Changing a minibinder against a bacterial ATP synthase subunit

The target is a bacterial ATP synthase F1 complex delta/epsilon subunit N-terminal domain-containing protein.

Target sequence: MAHKAEQQTQQLSIRAKVYSPFKVYFDDNALSISAVNATGPFDILPRHHNFITLLSPCELLIRTPRGDQKIRISGGIMHVKADKVTVFLDV

Starting binder sequence: MSLREEYEEIKREVKEIDPGSPEIDEIEEYMFDRLERIMENSKDPEEKREVLKFFKEILREINEKYFN

This is the structural model for those sequences.
């Protein structure tokens, strides 16, 4: 439970943007993102190391202080650097 | 140089670089920066789809080289 989400920048978060050439599906702060790549399920939390990967078909689970969002995807690319997570979705 | 020619050149460079070397990381970051700028700024959806396709192709090749 993120009691401190609104108080100080010390509440850890990631900045996530999930979009395709035609539509932005998510563009906000998040607590975590869960996804699947060729090696299996994985999670991105704040302070995650640099990371780029191809995404398998999966349900992205984006957890936020305001509730979870689920986005069914057929594939794409995820890039993680400096608490910024960018997901480019296939069309 | 066209977008396709640029990505074919990067693809050749990737084939010549040792697995796990920092040059691969530099190429990935360069490609991500270029992909992001096109996705944010282009008004041509076909250009966006094309750059995404080429970036995925290069990443698949990198992934197959190191994990197969």
């Amino acid at each position: 439970m993120a009691h401190k989400a609104e108080q100080q920048t010390q509440q850890l978060s990631i900045r996530a943007k999930v979009y395709s050439p035609f539509k932005v599906y998510f563009d906000d702060n998040a607590l975590s993102i869960s996804a699947v790549n060729a090696t299996g399920p994985f999670d991105i939390l704040p302070r995650h190391h640099n990371f780029i990967t191809l995404l398998s078909p999966c349900e992205l689970l984006i957890r936020t202080p305001r509730g979870d969002q689920k986005i069914r995807i057929s594939g794409g690319i995820m890039h993680v650097k400096a608490d910024k997570v960018t997901v480019f979705l296939d069309v | 140089m066209s977008l396709r020619e640029e990505y074919e050149e990067i693809k050749r460079e990737v084939k010549e670089i040792d697995p796990g070397s920092p040059e691969i990381d530099e190429i990935e970051e360069y490609m991500f920066d270029r992909l992001e700028r096109i996705m944010e700024n282009s008004k041509d959806p076909e250009e966006k789809r094309e750059v995404l396709k080429f970036f995925k192709e290069i990443l698949r090749e990198i992934n197959e080289k190191y994990f197969n």

All complexes here are models, and the binding outcomes drawn from them are predicted rather than measured.

Round 1 applies Glu29Asp + Leu52Gly + Lys56Tyr + Leu59Tyr to the starting binder, the first baseline, and predicted binding is much weaker. Asp29 keeps the polar links to target His79 and Lys81, but Gly52 and Tyr59 lose contact with target Ile77, and Tyr56 cannot form lysine's salt bridge to target Asp90. Lost packing and lost charge pairing may both contribute. The changes are discarded.

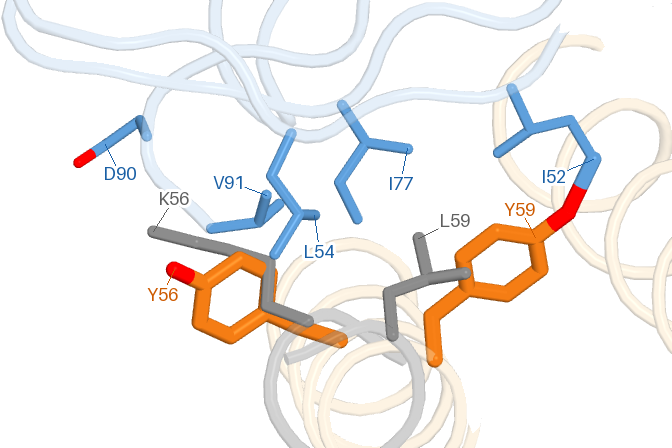
Lys56Tyr and Leu59Tyr near target Ile52, Ile77 and Asp90, with old side chains gray, new ones orange and target residues blue. Dashes in these pictures mark polar contacts in a single prediction; the text goes by what most predictions agree on, which may be fewer bonds.

Round 2 tries Phe32Asn + Leu35Pro + Phe55Asn + Leu59Lys, and computed binding drops sharply. The original residues cover a hydrophobic surface that includes target Ile52, Leu54, Ile77 and Phe88. The variant cannot be placed reliably, so its contacts are unknown, but polar side chains probably suit that surface poorly, and proline may disrupt the binder's second helix. The baseline stays.

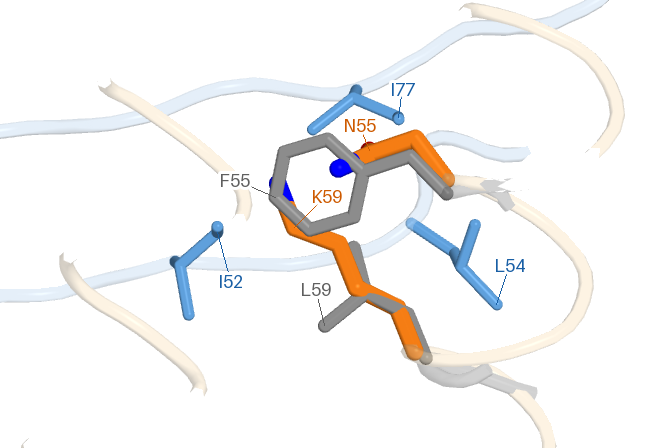
Leu59Lys and Phe55Asn, overlaid on the baseline's pose beside target Ile52, Leu54 and Ile77.

In round 3, Lys48Leu + Lys56Tyr is computed to be highly unfavorable and is dropped. Leu48 touches target Pro21, as lysine does in the baseline. Tyr56 lies against target Leu54, Ile77 and Val91 but again gives up the salt bridge to Asp90, which suggests that an aromatic ring is a poor exchange for that charge pair.

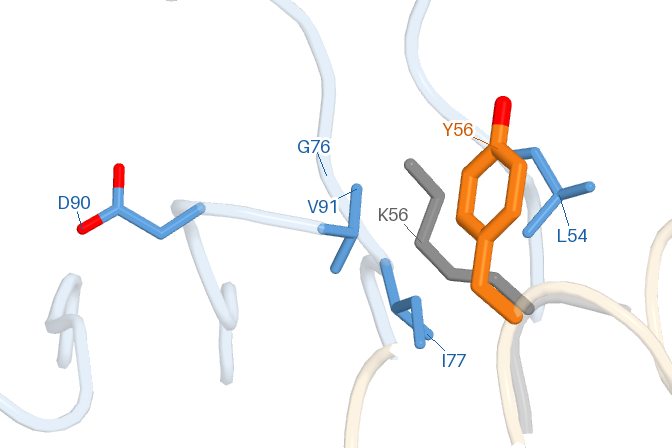
Lys56Tyr among target Leu54, Ile77, Asp90 and Val91.

Round 4 introduces Phe32Val + Glu40Asp, and the modelled interface improves. On the second helix, Val32 still meets target His79 and Phe88 while trading Thr86 for Ile52. Asp40 keeps the salt bridge to target Lys17 and the hydrogen bond to Tyr19, though it no longer packs against that tyrosine. Shorter side chains may seat the helix better on the target's strands, but neither change is tested alone. Both enter the baseline.

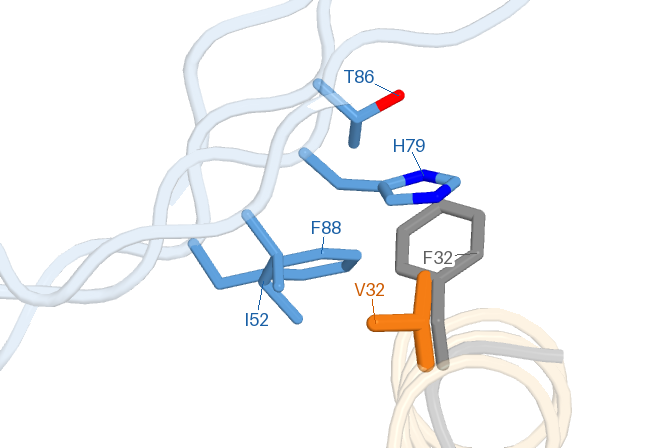
Phe32Val beside target Ile52, His79, Thr86 and Phe88.

With Glu28Asp + Leu35Tyr + Pro45Val + Lys56Arg in round 5, predicted binding is far weaker. Tyr35, Val45 and Arg56 retain their predecessors' partners, including the salt bridge to target Asp90. However, Asp28 only grazes target Ile52, and binder Val32 and Met39 lose target Ile52 and Phe88, respectively. The bulkier tyrosine might be displacing its helix. Nothing is kept.

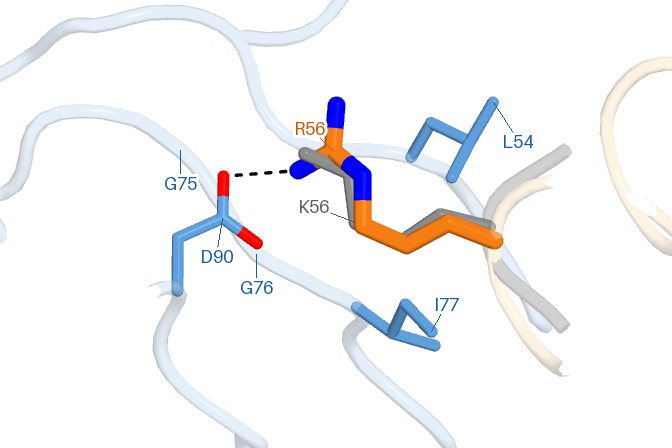
Lys56Arg with target Leu54, Ile77 and Asp90.

Round 6 tests Phe55Met alone, and computed binding is about the same. In the baseline, this third-helix phenylalanine hardly reaches target Ile77, whereas flexible methionine settles against it. The added contact brings no clear benefit, so Phe55 stays.

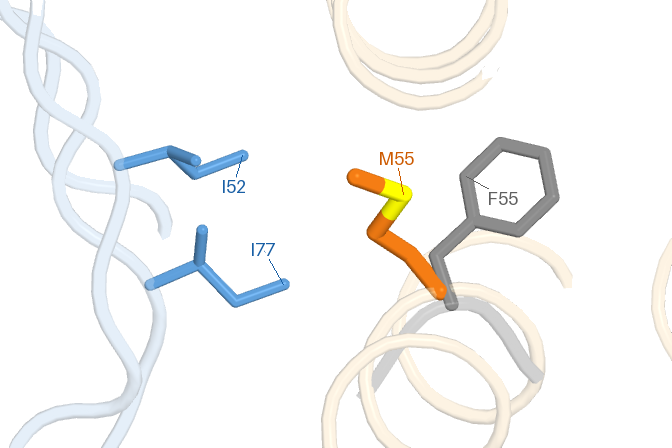
Phe55Met next to target Ile52 and Ile77.

Round 7 pairs Leu35Ala + Arg49Ile, and the modelled interface deteriorates badly. In the baseline, Leu35 rests on target Phe88 and Arg49 on target Phe22 and Val91. Neither replacement holds a steady contact, and the binder adopts a different pose. This round cannot tell whether one change or the combination is responsible, and the pair is set aside.

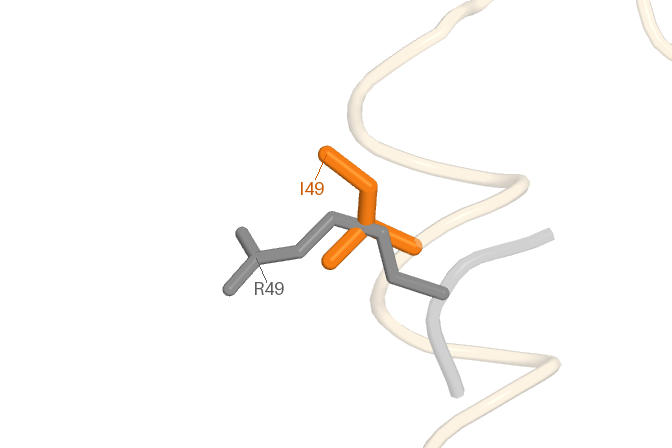
Arg49Ile, with the old binder overlaid on the new pose and no target residue near enough to draw.

Round 8 brings Glu29Ile + Leu35Gln + Asp40Glu + Phe55Tyr, and computed binding goes down steeply. Ile29 forfeits the hydrogen bond to target His79 and the salt bridge to Lys81, while Gln35 sets a polar amide against target Phe88. Glu40 preserves aspartate's links, and Tyr55 reaches target Ile77. Mismatched chemistry at binder positions 29 and 35 is a plausible cause. The baseline holds.

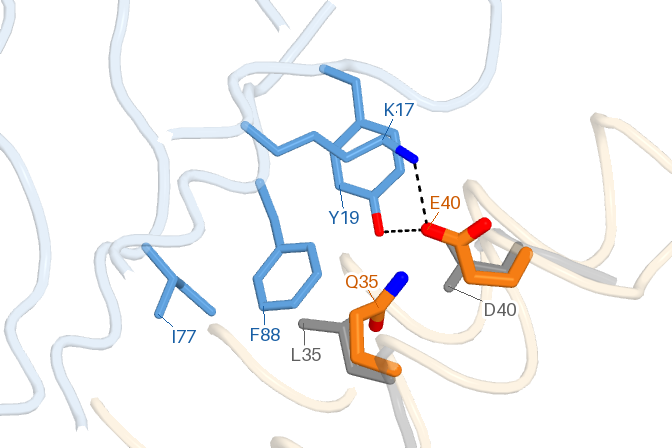
Asp40Glu and Leu35Gln with target Lys17, Tyr19, Ile77 and Phe88.

In round 9, Glu29Gly + Pro45Ile leaves predicted binding essentially unchanged and is not adopted. Gly29 loses target His79 and Lys81, while Ile45 adds target Pro21 to the existing contact with Phe22. Either the gain offsets the loss, or the polar links of binder Glu29 matter less than the previous round suggests.

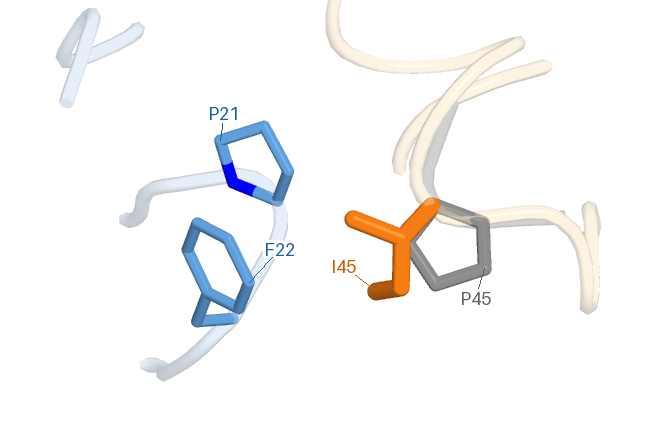
Pro45Ile beside target Pro21 and Phe22.

Round 10 isolates Pro45Val, which is computed to be neutral. Valine sits against Phe22 in a target loop, much as proline does, so this change alone is unlikely to explain round 5. The baseline keeps proline.

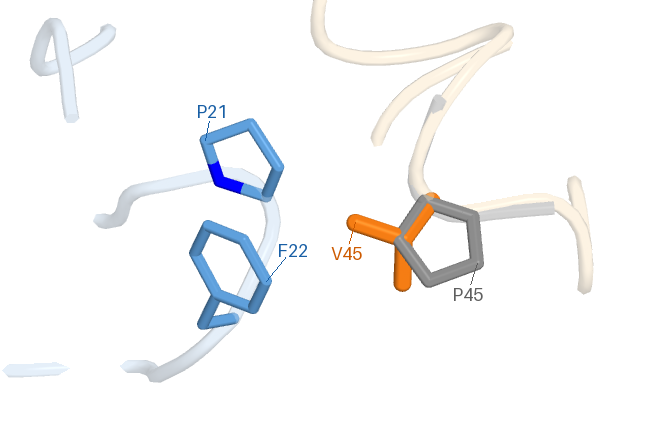
Pro45Val near target Pro21 and Phe22.

Round 11 combines Glu28Phe + Leu35Met + Met39Asn + Lys56Trp, and predicted binding is much weaker. Phe28 and Met35 keep the old partners, but Asn39 leaves methionine's niche among target Tyr19, Ser20, Pro21 and Phe88. Trp56 loses target Leu54 and Ile77 and touches Asp90 without a salt bridge. Binder Asp40 also loses its bridge to target Lys17. The damage appears spread over both contacting helices, and the set is rejected.

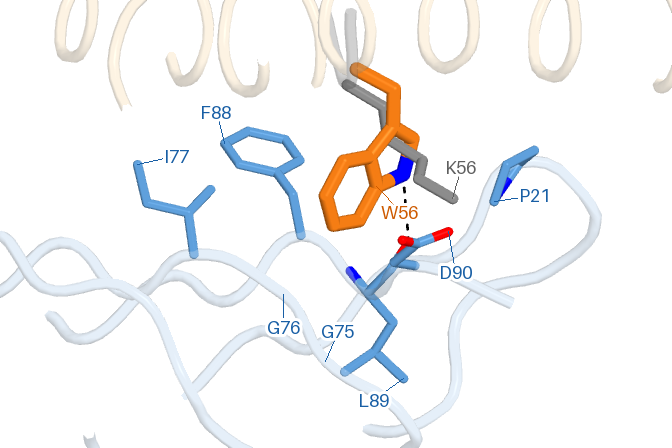
Lys56Trp near target Gly76, Ile77 and Asp90, with the old binder overlaid on the new pose.

After Met39Leu in round 12, computed binding holds roughly level. Leucine retains target Tyr19, Pro21 and Phe88 while missing Ser20, so another hydrophobic side chain of similar size seems able to fill this niche. Met39 remains in the baseline.

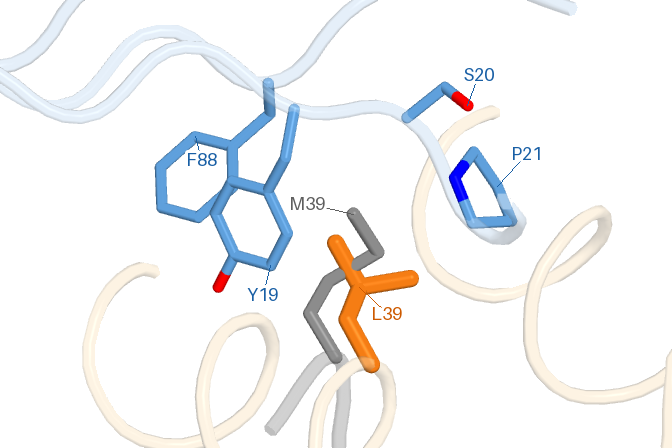
Met39Leu among target Tyr19, Ser20, Pro21 and Phe88.

Round 13 tries Leu35Tyr + Leu59Met, and the modelled interface deteriorates. Tyr35 loses target Phe88, and Met59 keeps target Ile52 and Leu54 but not Ile77. Binder Phe55 gains packing with target Ile52, Ile77 and Phe88, apparently too little to compensate. Both leucines stay.

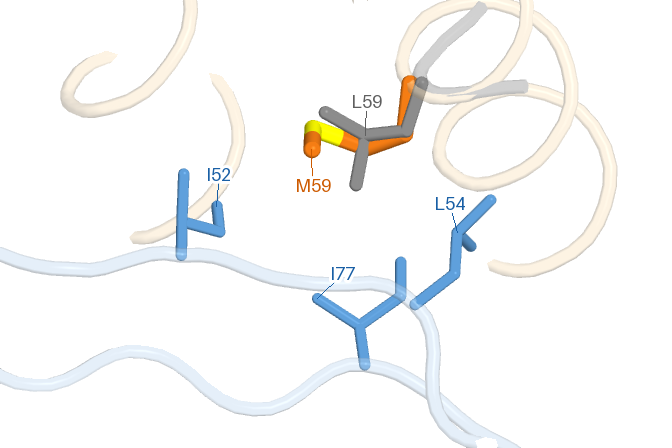
Leu59Met with target Ile52, Leu54 and Ile77.

In round 14, Lys11Leu + Leu35Ala + Pro45Val + Phe55Met is computed to be very unfavorable and is discarded. No dependable pose emerges, so contacts cannot explain the result. Pro45Val and Phe55Met are each neutral alone, which leaves the alanine, the combination, or the loss of Lys11, a first-helix residue with no lasting target contact.

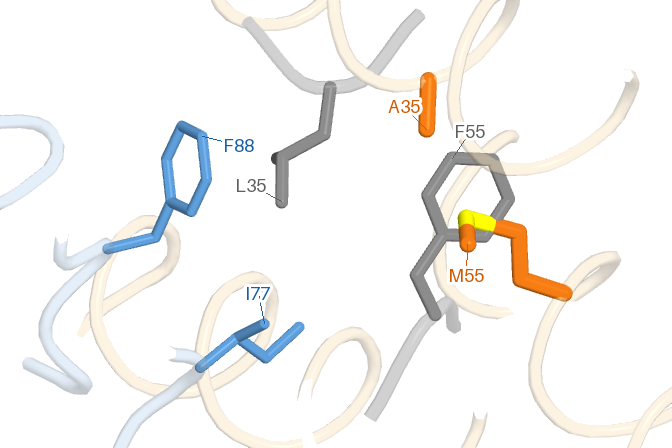
Leu35Ala and Phe55Met, overlaid on the baseline's pose beside target Ile77 and Phe88.

Round 15 makes Leu35Ala + Met39Leu, and computed binding falls a long way. Both original residues touch target Phe88, but the variant sits differently, with neither replacement steadily engaged. Since Met39Leu is tolerated alone, the cause seems to be either the alanine or the joint alteration of neighbors one helical turn apart. The baseline is unchanged.

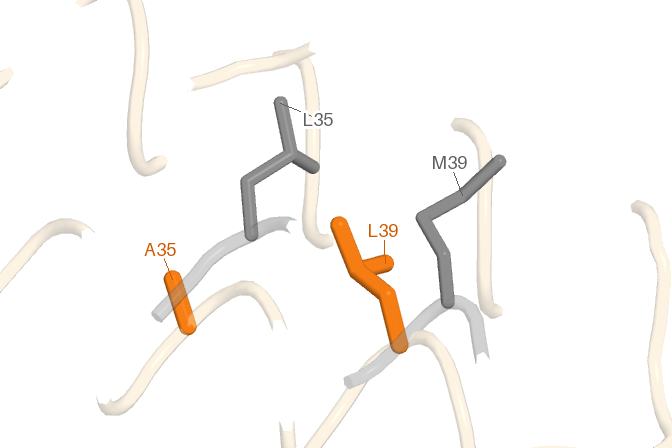
Met39Leu and Leu35Ala, with the old binder overlaid on the new pose and no target residue close enough to show.

With Leu35Phe + Asn63Leu in round 16, predicted binding is far weaker. Phe35 loses leucine's contact with target Phe88, and Leu63 loses asparagine's faint touch on target Leu54. The binder shifts, and its Glu28 and Val32 part from target Ile52, perhaps because a ring at position 35 is too bulky. Neither change is kept.

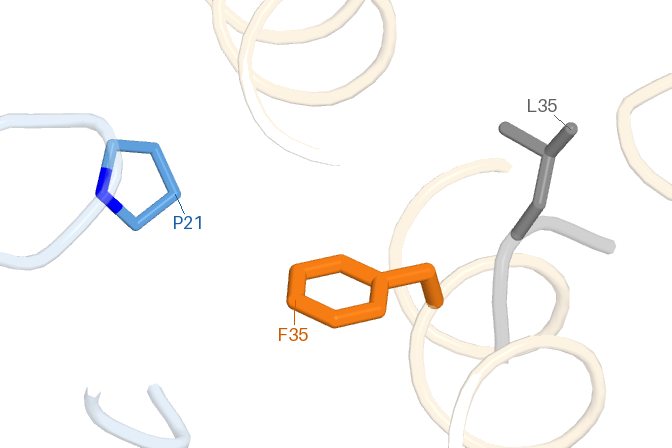
Leu35Phe near target Pro21, with the old binder overlaid on the new pose.

Round 17 tests Leu35Ala by itself, and predicted binding is stronger. Alanine still touches target Phe88, and the surrounding contacts rearrange. Binder Glu36 gains a hydrogen bond to target Thr86, binder Phe55 reaches target Ile52, and binder Leu52 moves from target Ile77 to Pro21, although binder Val32 loses target Ile52 and Phe88. The small side chain may let the helices settle more comfortably. Ala35 joins the baseline, and its poor showings in rounds 7, 14 and 15 evidently depend on the accompanying changes.

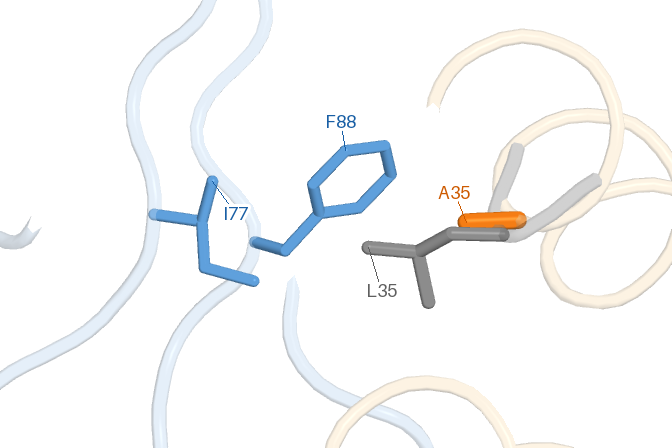
Leu35Ala beside target Ile77 and Phe88.

Round 18 applies Tyr7Met + Glu36Val + Pro45Val + Glu50Leu, and computed binding goes up. Val36 stays on target Phe88 but gives up glutamate's salt bridge to target Lys84 and hydrogen bond to Thr86. Val45 keeps target Phe22, while binder positions 7 and 50 have no steady target contact before or after. A nonpolar neighbor may suit Phe88, but the contacts do not clearly explain the gain. All four changes are carried forward.

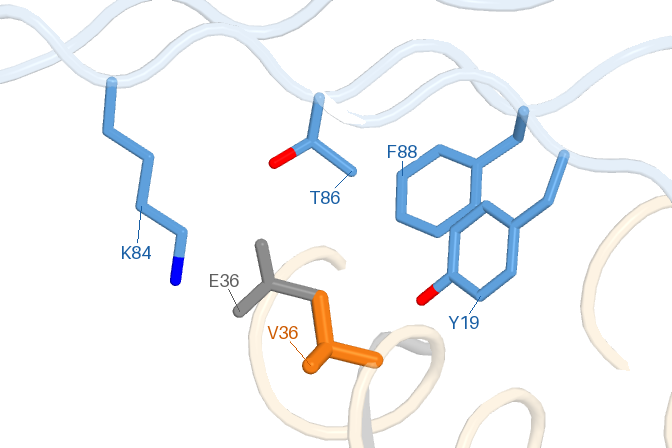
Glu36Val with target Tyr19, Lys84, Thr86 and Phe88.

The best design overall is this one, carrying Tyr7Met + Phe32Val + Leu35Ala + Glu36Val + Glu40Asp + Pro45Val + Glu50Leu. Its interface is modelled with confidence, and its predicted binding is much stronger than that of the starting binder.

Final binder sequence: MSLREEMEEIKREVKEIDPGSPEIDEIEEYMVDRAVRIMDNSKDVEEKRLVLKFFKEILREINEKYFN

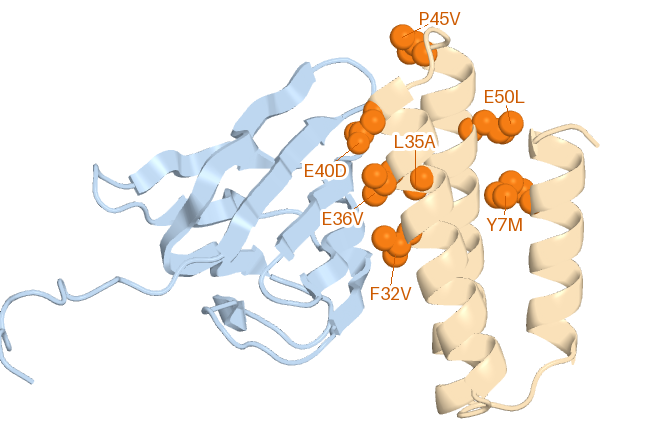
The final complex, with the target pale blue, the binder pale orange and side chains that differ from the start as orange spheres.

Against this target, the predictions favor two helices covering the hydrophobic strand residues Ile52, Leu54, Ile77 and Phe88 and the loop at Pro21 and Phe22. On the binder's second helix they favor compact side chains, with Val32 on target His79 and Ala35 and Val36 on target Phe88, followed by a longer hydrophobic Met39 in the niche by target Tyr19 and Pro21. Acidic residues flank this core: Asp40 pairs with target Lys17 and Tyr19, and the possibly dispensable Glu29 with target His79 and Lys81.

On the third helix, the favored pattern is hydrophobic Leu52, Phe55 and Leu59, a modest nonpolar residue at position 45 against target Phe22, and Lys56, whose carbon chain lies along target Leu54 and Ile77 while its charge meets Asp90. The predictions disfavor variants with polar residues in the hydrophobic core or aromatic rings at binder positions 35 or 56, though this evidence comes from grouped changes. They also caution against assuming that changes add up, since Leu35Ala is computed to be favorable and Met39Leu neutral, yet together they are strongly unfavorable.